# Substitutions in a minibinder against a GCN5 family acetyltransferase

A tryptophan on a helix was the most distinctive residue of the site on the target, a GCN5 family acetyltransferase from Bacillales. The site also held a second tryptophan, an arginine, a lysine and a run of acidic residues.

Target sequence: MNKVRLVRPSMEYREPYMSFYADWINSGEPMVPWVVGQAPDDFEAMLEFLYAEDSEEKLSNPHWVPHSTYWLLNEENLVVGAVNIRHRLNEKLLNSGGHIGYGIRPGSRRKGYASALLGEALEITKAMGLDQVLLVCDKDNLGSEKTILKHGGRFESEFTEDDGNIVKRFWIRLGG

Starting 72-residue minibinder: MRREAYRRLARRFGDPSLVREIREYLDENGEDIIDFMEEYGVKEDEESDPDINHRLYARAKERIKELLRRSR

Predicted starting complex, target first:
């Protein structure tokens, strides 16, 4: 069992985060969650970006929601994943984004990190006072679907996004 | 105006060589960059959620890569 922990982004993890970011770049894959797309060249500025909208009073765009980012560290203190937790849902997130967006470092997958990350993220959302969380995955993403189901996800519906992409929407109850 | 559109695309894609291929494709087909960006949904929408925009953008990028690959 790989021991992992979610940590708040900080200068302490600059080197392992830079390595994590480089793997996303080298993979050519879409970066997930969306905040990983913020280039860390100016690391302090990137950290400011991650904390800029973590509460209602800080929001500069009325269409956005408060959100918080955590990094997943393994036993070797490598960053192996990231998660972005939305404190509430707007209409778009309710349809196709959900409360929790997460991704695992390219090359570090199939080691149980996704399941461990989601488990830790669910404890955070429970501590935030949420009764249930919405998880969303692409219809053809069987790996994500299996992870969601493992954590008690109950299928609700499909949703077709503006470009025709189909996602599956699941609810996880947090107290029951 | 057109030069600015290519700069925005370069920022969104993070891949200057891809943007160069797009320019060559559009020049060869007499197609406008503004119309192309609208057709493929590569447009900033600050009124939408950043996660939703990011995912749509990533899929658009992949569709564009496939278009260019088939056109060679």
């Amino acid at each position: 069992m790989n021991k992992v922990r979610l940590v708040r982004p900080s200068m302490e993890y600059r080197e392992p985060y830079m390595s994590f970011y480089a793997d996303w770049i080298n993979s050519g894959e879409p970066m997930v969650p969306w905040v990983v797309g913020q280039a860390p060249d100016d690391f302090e500025a990137m950290l400011e970006f991650l904390y800029a909208e973590d509460s209602e009073e800080k929001l500069s765009n009325p269409h956005w929601v408060p959100h918080s980012t955590y990094w997943l560290l393994n036993e070797e203190n490598l960053v192996v994943g990231a998660v972005n937790i939305r404190h509430r849902l707007n209409e778009k997130l309710l349809n196709s984004g959900g409360h929790i967006g997460y991704g695992i470092r390219p090359g570090s997958r199939r080691k149980g990190y996704a399941s461990a990350l989601l488990g830790e993220a669910l404890e955070i959302t429970k501590a935030m006072g949420l009764d249930q969380v919405l998880l969303v995955c692409d219809k053809d993403n069987l790996g994500s679907e299996k992870t969601i189901l493992k954590h008690g996800g109950r299928f609700e519906s499909e949703f077709t996004e503006d470009d025709g992409n189909i996602v599956k929407r699941f609810w996880i109850r947090l107290g029951g | 105006m057109r030069r600015e559109a290519y700069r925005r695309l370069a920022r969104r894609f993070g891949d200057p060589s891809l943007v160069r291929e797009i320019r060559e494709y559009l020049d060869e087909n007499g197609e406008d960059i503004i119309d192309f960006m609208e057709e493929y949904g590569v447009k900033e929408d600050e009124e939408s959620d950043p996660d939703i925009n990011h995912r749509l953008y990533a899929r658009a990028k992949e569709r564009i890569k496939e278009l260019l690959r088939r056109s060679r």

All structures and outcomes here were predicted computationally, and none was tested by experiment.

The starting binder met the target through its fourth helix and the preceding loop. Each mutant was made from, and compared with, the best design so far, called the parent.

(1) E47D in the binder likely left predicted binding on par with the parent. Glutamate and aspartate at this loop position both rested against target H63, suggesting that the contact tolerated a shorter side chain. The substitution was not kept.

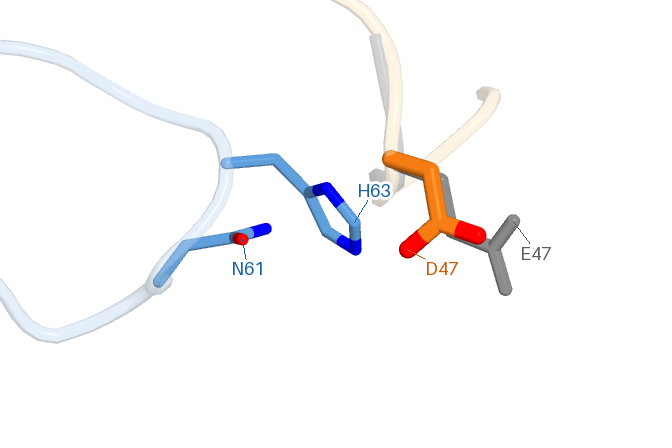
E47D beside target N61 and H63, with the old side chain in gray, the new one in orange and target residues in blue. Here and below, any dashes link polar atoms that lie close in one sampled model; only those that persist from model to model count as bonds in the text.

(2) With P50V and R59H, the binder's predicted hold on the target was far looser. In the parent, P50 lay against target W34 and W64 at the start of the helix, while R59 formed salt bridges with target E161 and D163 and touched N165. The mutant could not be placed reliably. Histidine, shorter and mostly neutral, probably served the acidic patch poorly, although losing the proline ring may also have mattered.

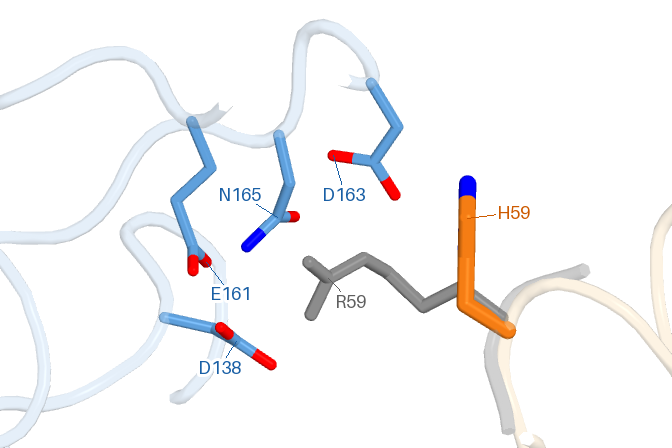
R59H laid onto the parent's pose, with target D138, E161, D163 and N165.

(3) Predicted binding under E46L and R59E was severely impaired. The backbone of binder E46 had hydrogen-bonded to target N61, and R59 had paired with target E161 and D163; the mutant's contacts were uncertain. Charge repulsion at position 59 was a plausible cause, consistent with the previous mutant's loss of positive charge, but neither mutant changed this position alone.

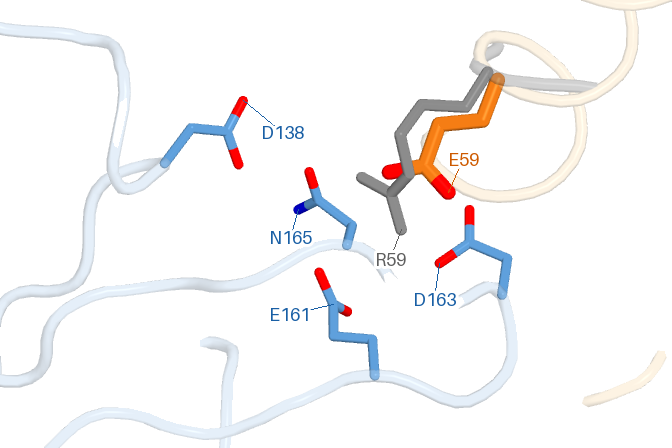
R59E superimposed on the parent's pose, near target D138, E161, D163 and N165.

(4) I52Y gave a binder predicted to be better than the parent. Isoleucine on the helix had touched target K92 and S96. Tyrosine kept the K92 contact, reached E161 and D162, and hydrogen-bonded to both the backbone and side chain of D162. Binder D49 and D51 also gained contact with target W64, while hydrogen bonds to target N61 and N90 were lost. A longer side chain with a polar tip apparently suited this charged surface, and the mutant became the parent.

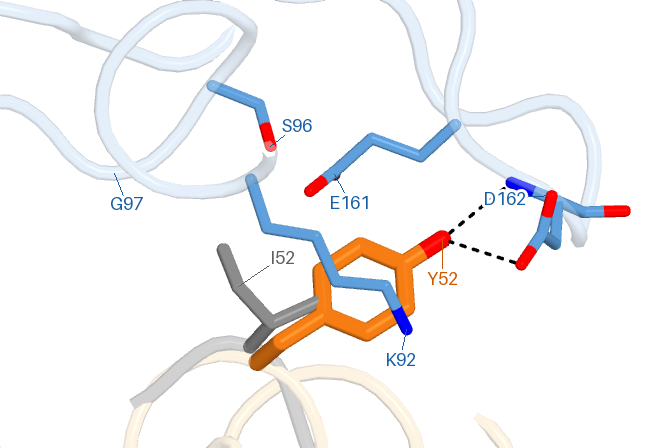
I52Y among target K92, S96, G97, E161 and D162.

(5) Y52K with R55S made the modelled hold much looser, and no dependable binding arrangement emerged. The pair removed the tyrosine that bonded to target D162 and the arginine that formed a salt bridge with target E161. Lysine's positive charge evidently did not make up for the combined loss.

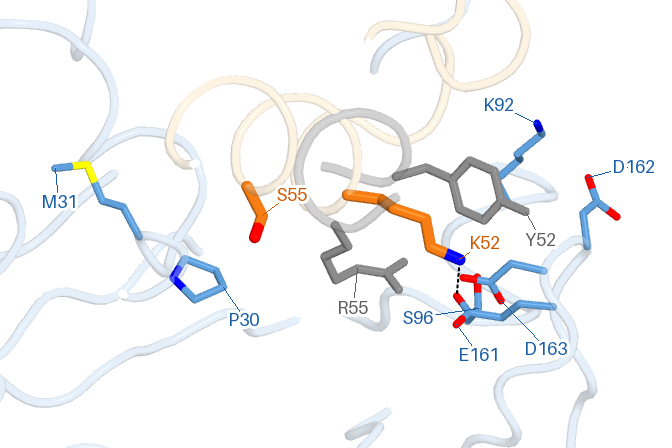
Y52K and R55S with target P30, M31, K92, S96, E161, D162 and D163.

(6) Computed binding under D51S and R63V was greatly impaired. Binder D51, early in the helix, had lain against target W34 and W64 and formed a salt bridge with R86. Binder R63, farther along, had paired with target D163 in the starting design. The mutant's placement was unresolved, but neither new residue was charged, so lost charge pairing was a reasonable explanation.

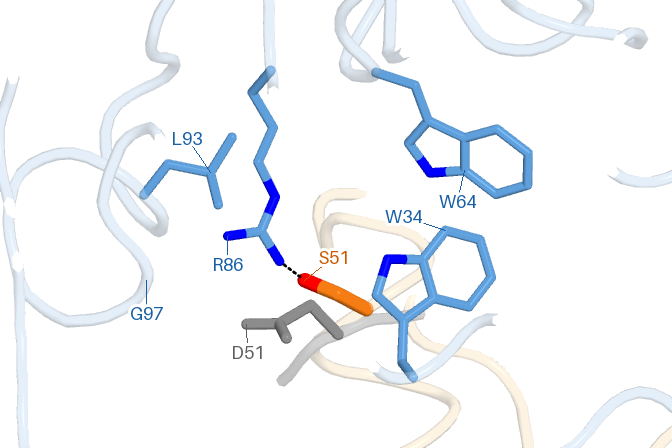
D51S with target W34, W64, R86, L93 and G97.

(7) D51F and L56A produced a far poorer predicted binder than the parent, with no trustworthy position on the target. Phenylalanine put an uncharged, bulky ring where aspartate had paired with target R86, and alanine shortened a helix side chain that had touched target D163. Either could have contributed.

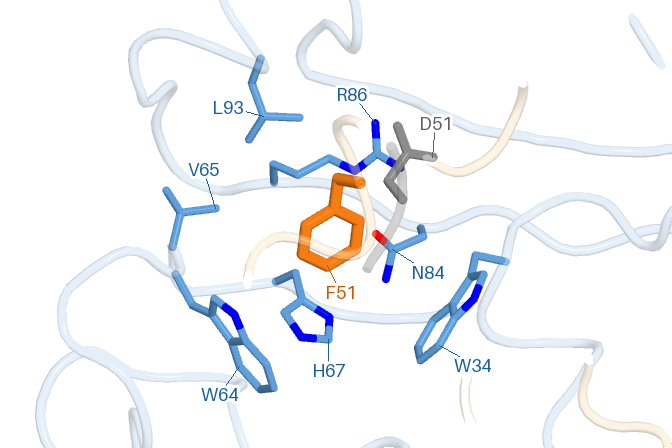
D51F with nearby target residues including W34, W64, R86 and L93.

(8) After Y52S and H54T, the expected hold was far looser. On the parent's helix, H54 had hydrogen-bonded to the backbone of target M31 and leaned on W34, while Y52 reached target D162. Both replacements were probably too short for these roles, although the mutant complex was too uncertain to show this.

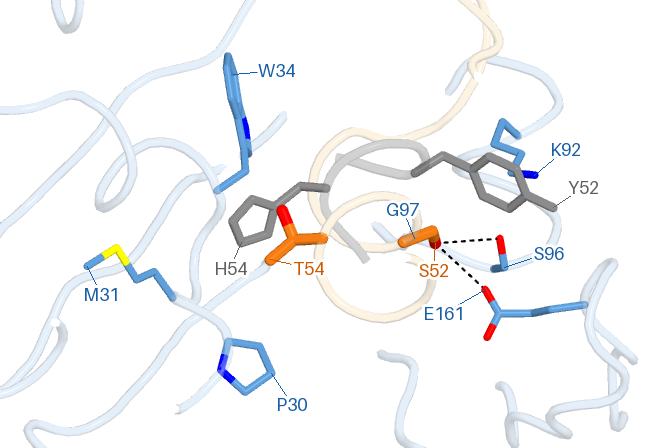
Y52S and H54T with target P30, M31, W34, K92, S96, G97 and E161.

(9) Predicted binding under E47N and Y52F was impaired. Phenylalanine still touched target K92 and E161 but, lacking the hydroxyl, made no hydrogen bonds to D162. Binder N47 touched target H63, whereas the parent's E47 had no consistent partner. The missing hydroxyl seemed the likelier cause, though it was not tested separately.

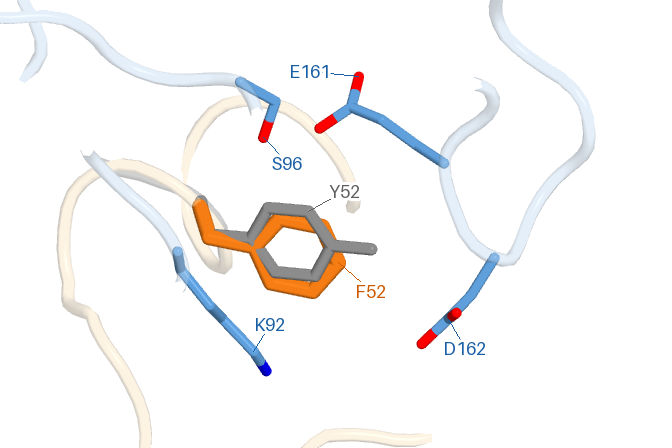
Y52F beside target K92, S96, E161 and D162.

(10) L56V and E62R, both on the helix, gave a better predicted binder than the parent. Valine kept leucine's contact with target D163. Binder E62 had only grazed target G28, and R62 made no lasting contact. Binder R63 gained a hydrogen bond to the backbone of target D163, while Y52 lost its contacts with target D162. These exchanges did not clearly explain the gain. Both substitutions were carried forward.

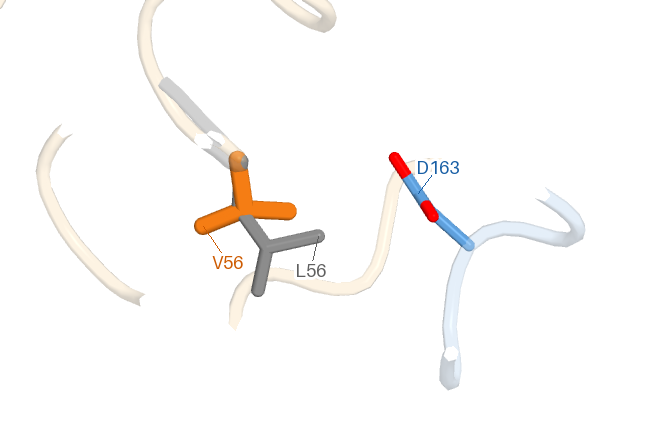
L56V next to target D163.

(11) E46P made the computed hold looser. Neither residue at this loop position engaged the target consistently. Elsewhere, binder D45 and E47 gained contacts with target K92 and H63, respectively, and binder R63 lost its hydrogen bond to target D163. Proline may have acted indirectly, by restricting the loop's backbone.

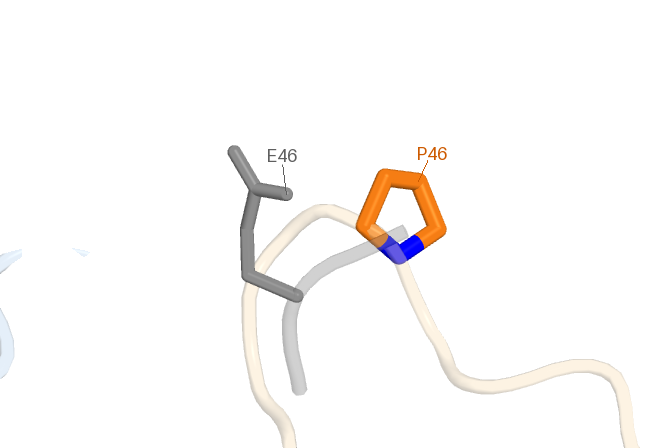
E46P with the parent laid onto the new pose and no target residue close enough to draw.

(12) Modelled binding under D49L and D51E was severely impaired, leaving the complex poorly defined. In the parent, loop residue D49 had hydrogen-bonded to target W64 and touched K92, and D51 had paired with target R86. Leucine's side chain could not form that hydrogen bond, and glutamate, though still acidic, may have been too long to fit beside the tryptophans.

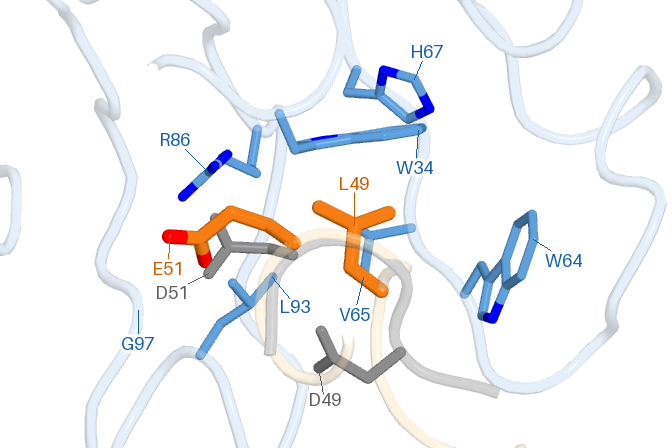
D49L and D51E with target W34, W64, V65, H67, R86, L93 and G97.

(13) S48Y in the loop gave a poorer predicted binder than the parent. Serine had touched target H63 and hydrogen-bonded through its backbone to N61; tyrosine lay against target W64 instead. Binder V56 lost its contact with target D163, and R63 lost its hydrogen bond there. The new aromatic contact apparently did not offset these losses.

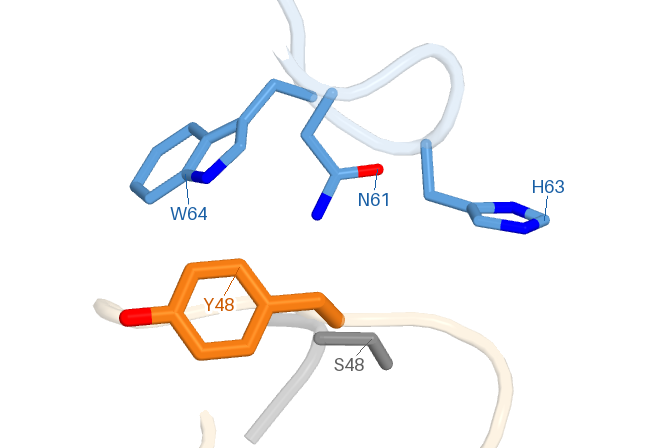
S48Y with target N61, H63 and W64.

(14) With S48Y and V56I together, the predicted hold was tighter. Binder Y48 exchanged serine's contacts for packing against target N61 and W64, and I56 maintained valine's contact with target D163. Binder E47 gained a salt bridge to target K92, and Y52 recovered its hydrogen bonds to target D162. Only V56I distinguished this mutant from the previous one, so the larger side chain plausibly helped the helix stay seated when Y48 was present. Both substitutions were retained.

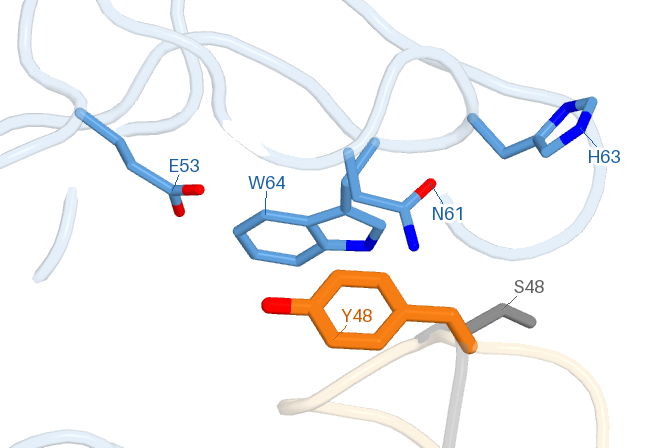
S48Y with target E53, N61, H63 and W64.

(15) Expected binding under E47Y and A58M was impaired. Binder E47 had formed a salt bridge with target K92, whereas Y47 found no regular partner. On the helix, M58 touched target P30 as alanine had, and binder D49 gained a hydrogen bond to target N90. The lost salt bridge was a likely cause, though methionine's bulk could not be excluded.

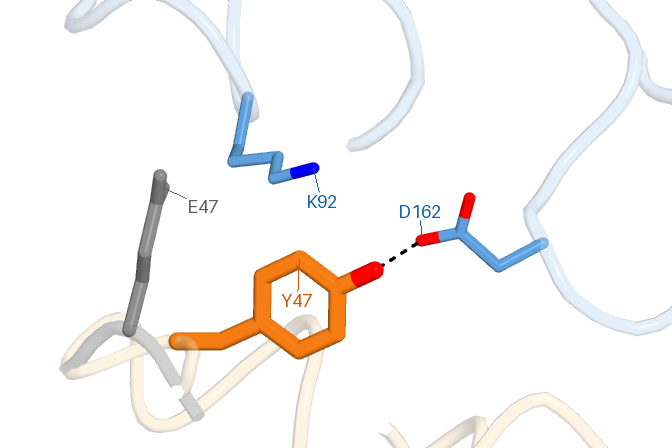
E47Y near target K92 and D162.

The best design was mutant 14, which carried S48Y, I52Y, L56I and E62R relative to the start and was predicted to bind far better, in a confidently modelled complex.

Final sequence: MRREAYRRLARRFGDPSLVREIREYLDENGEDIIDFMEEYGVKEDEEYDPDYNHRIYARAKRRIKELLRRSR

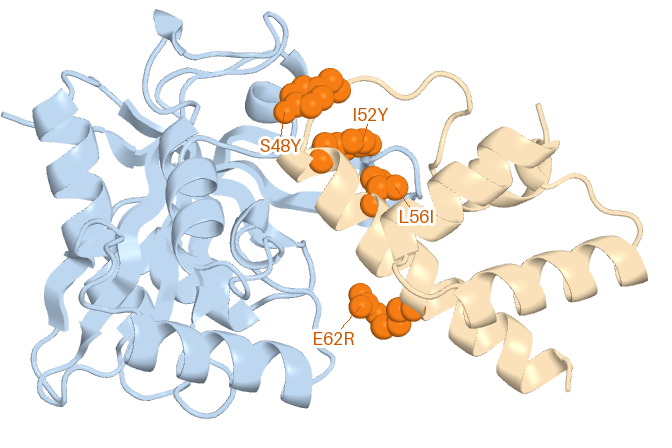
The final complex, with the target in pale blue, the binder in pale orange and side chains differing from the start as orange spheres.

Overall, the predictions favored a binder that engaged both the target's tryptophans and its acidic run. Binder P50, D51 and H54 lay against target W34, with D51 also pairing with R86, while binder D49 bonded to target W64 and an acidic residue at 47 paired with target K92. Along target E161 to D163, the favored design offered arginines at 55 and 59, a lysine at 43 and a hydroxyl-bearing ring at 52. Tyrosine at 48 was favored with isoleucine at 56, but not with valine. The predictions argued against proline at 46 and against replacing D51, Y52 or R59, although the evidence against those replacements came from paired substitutions.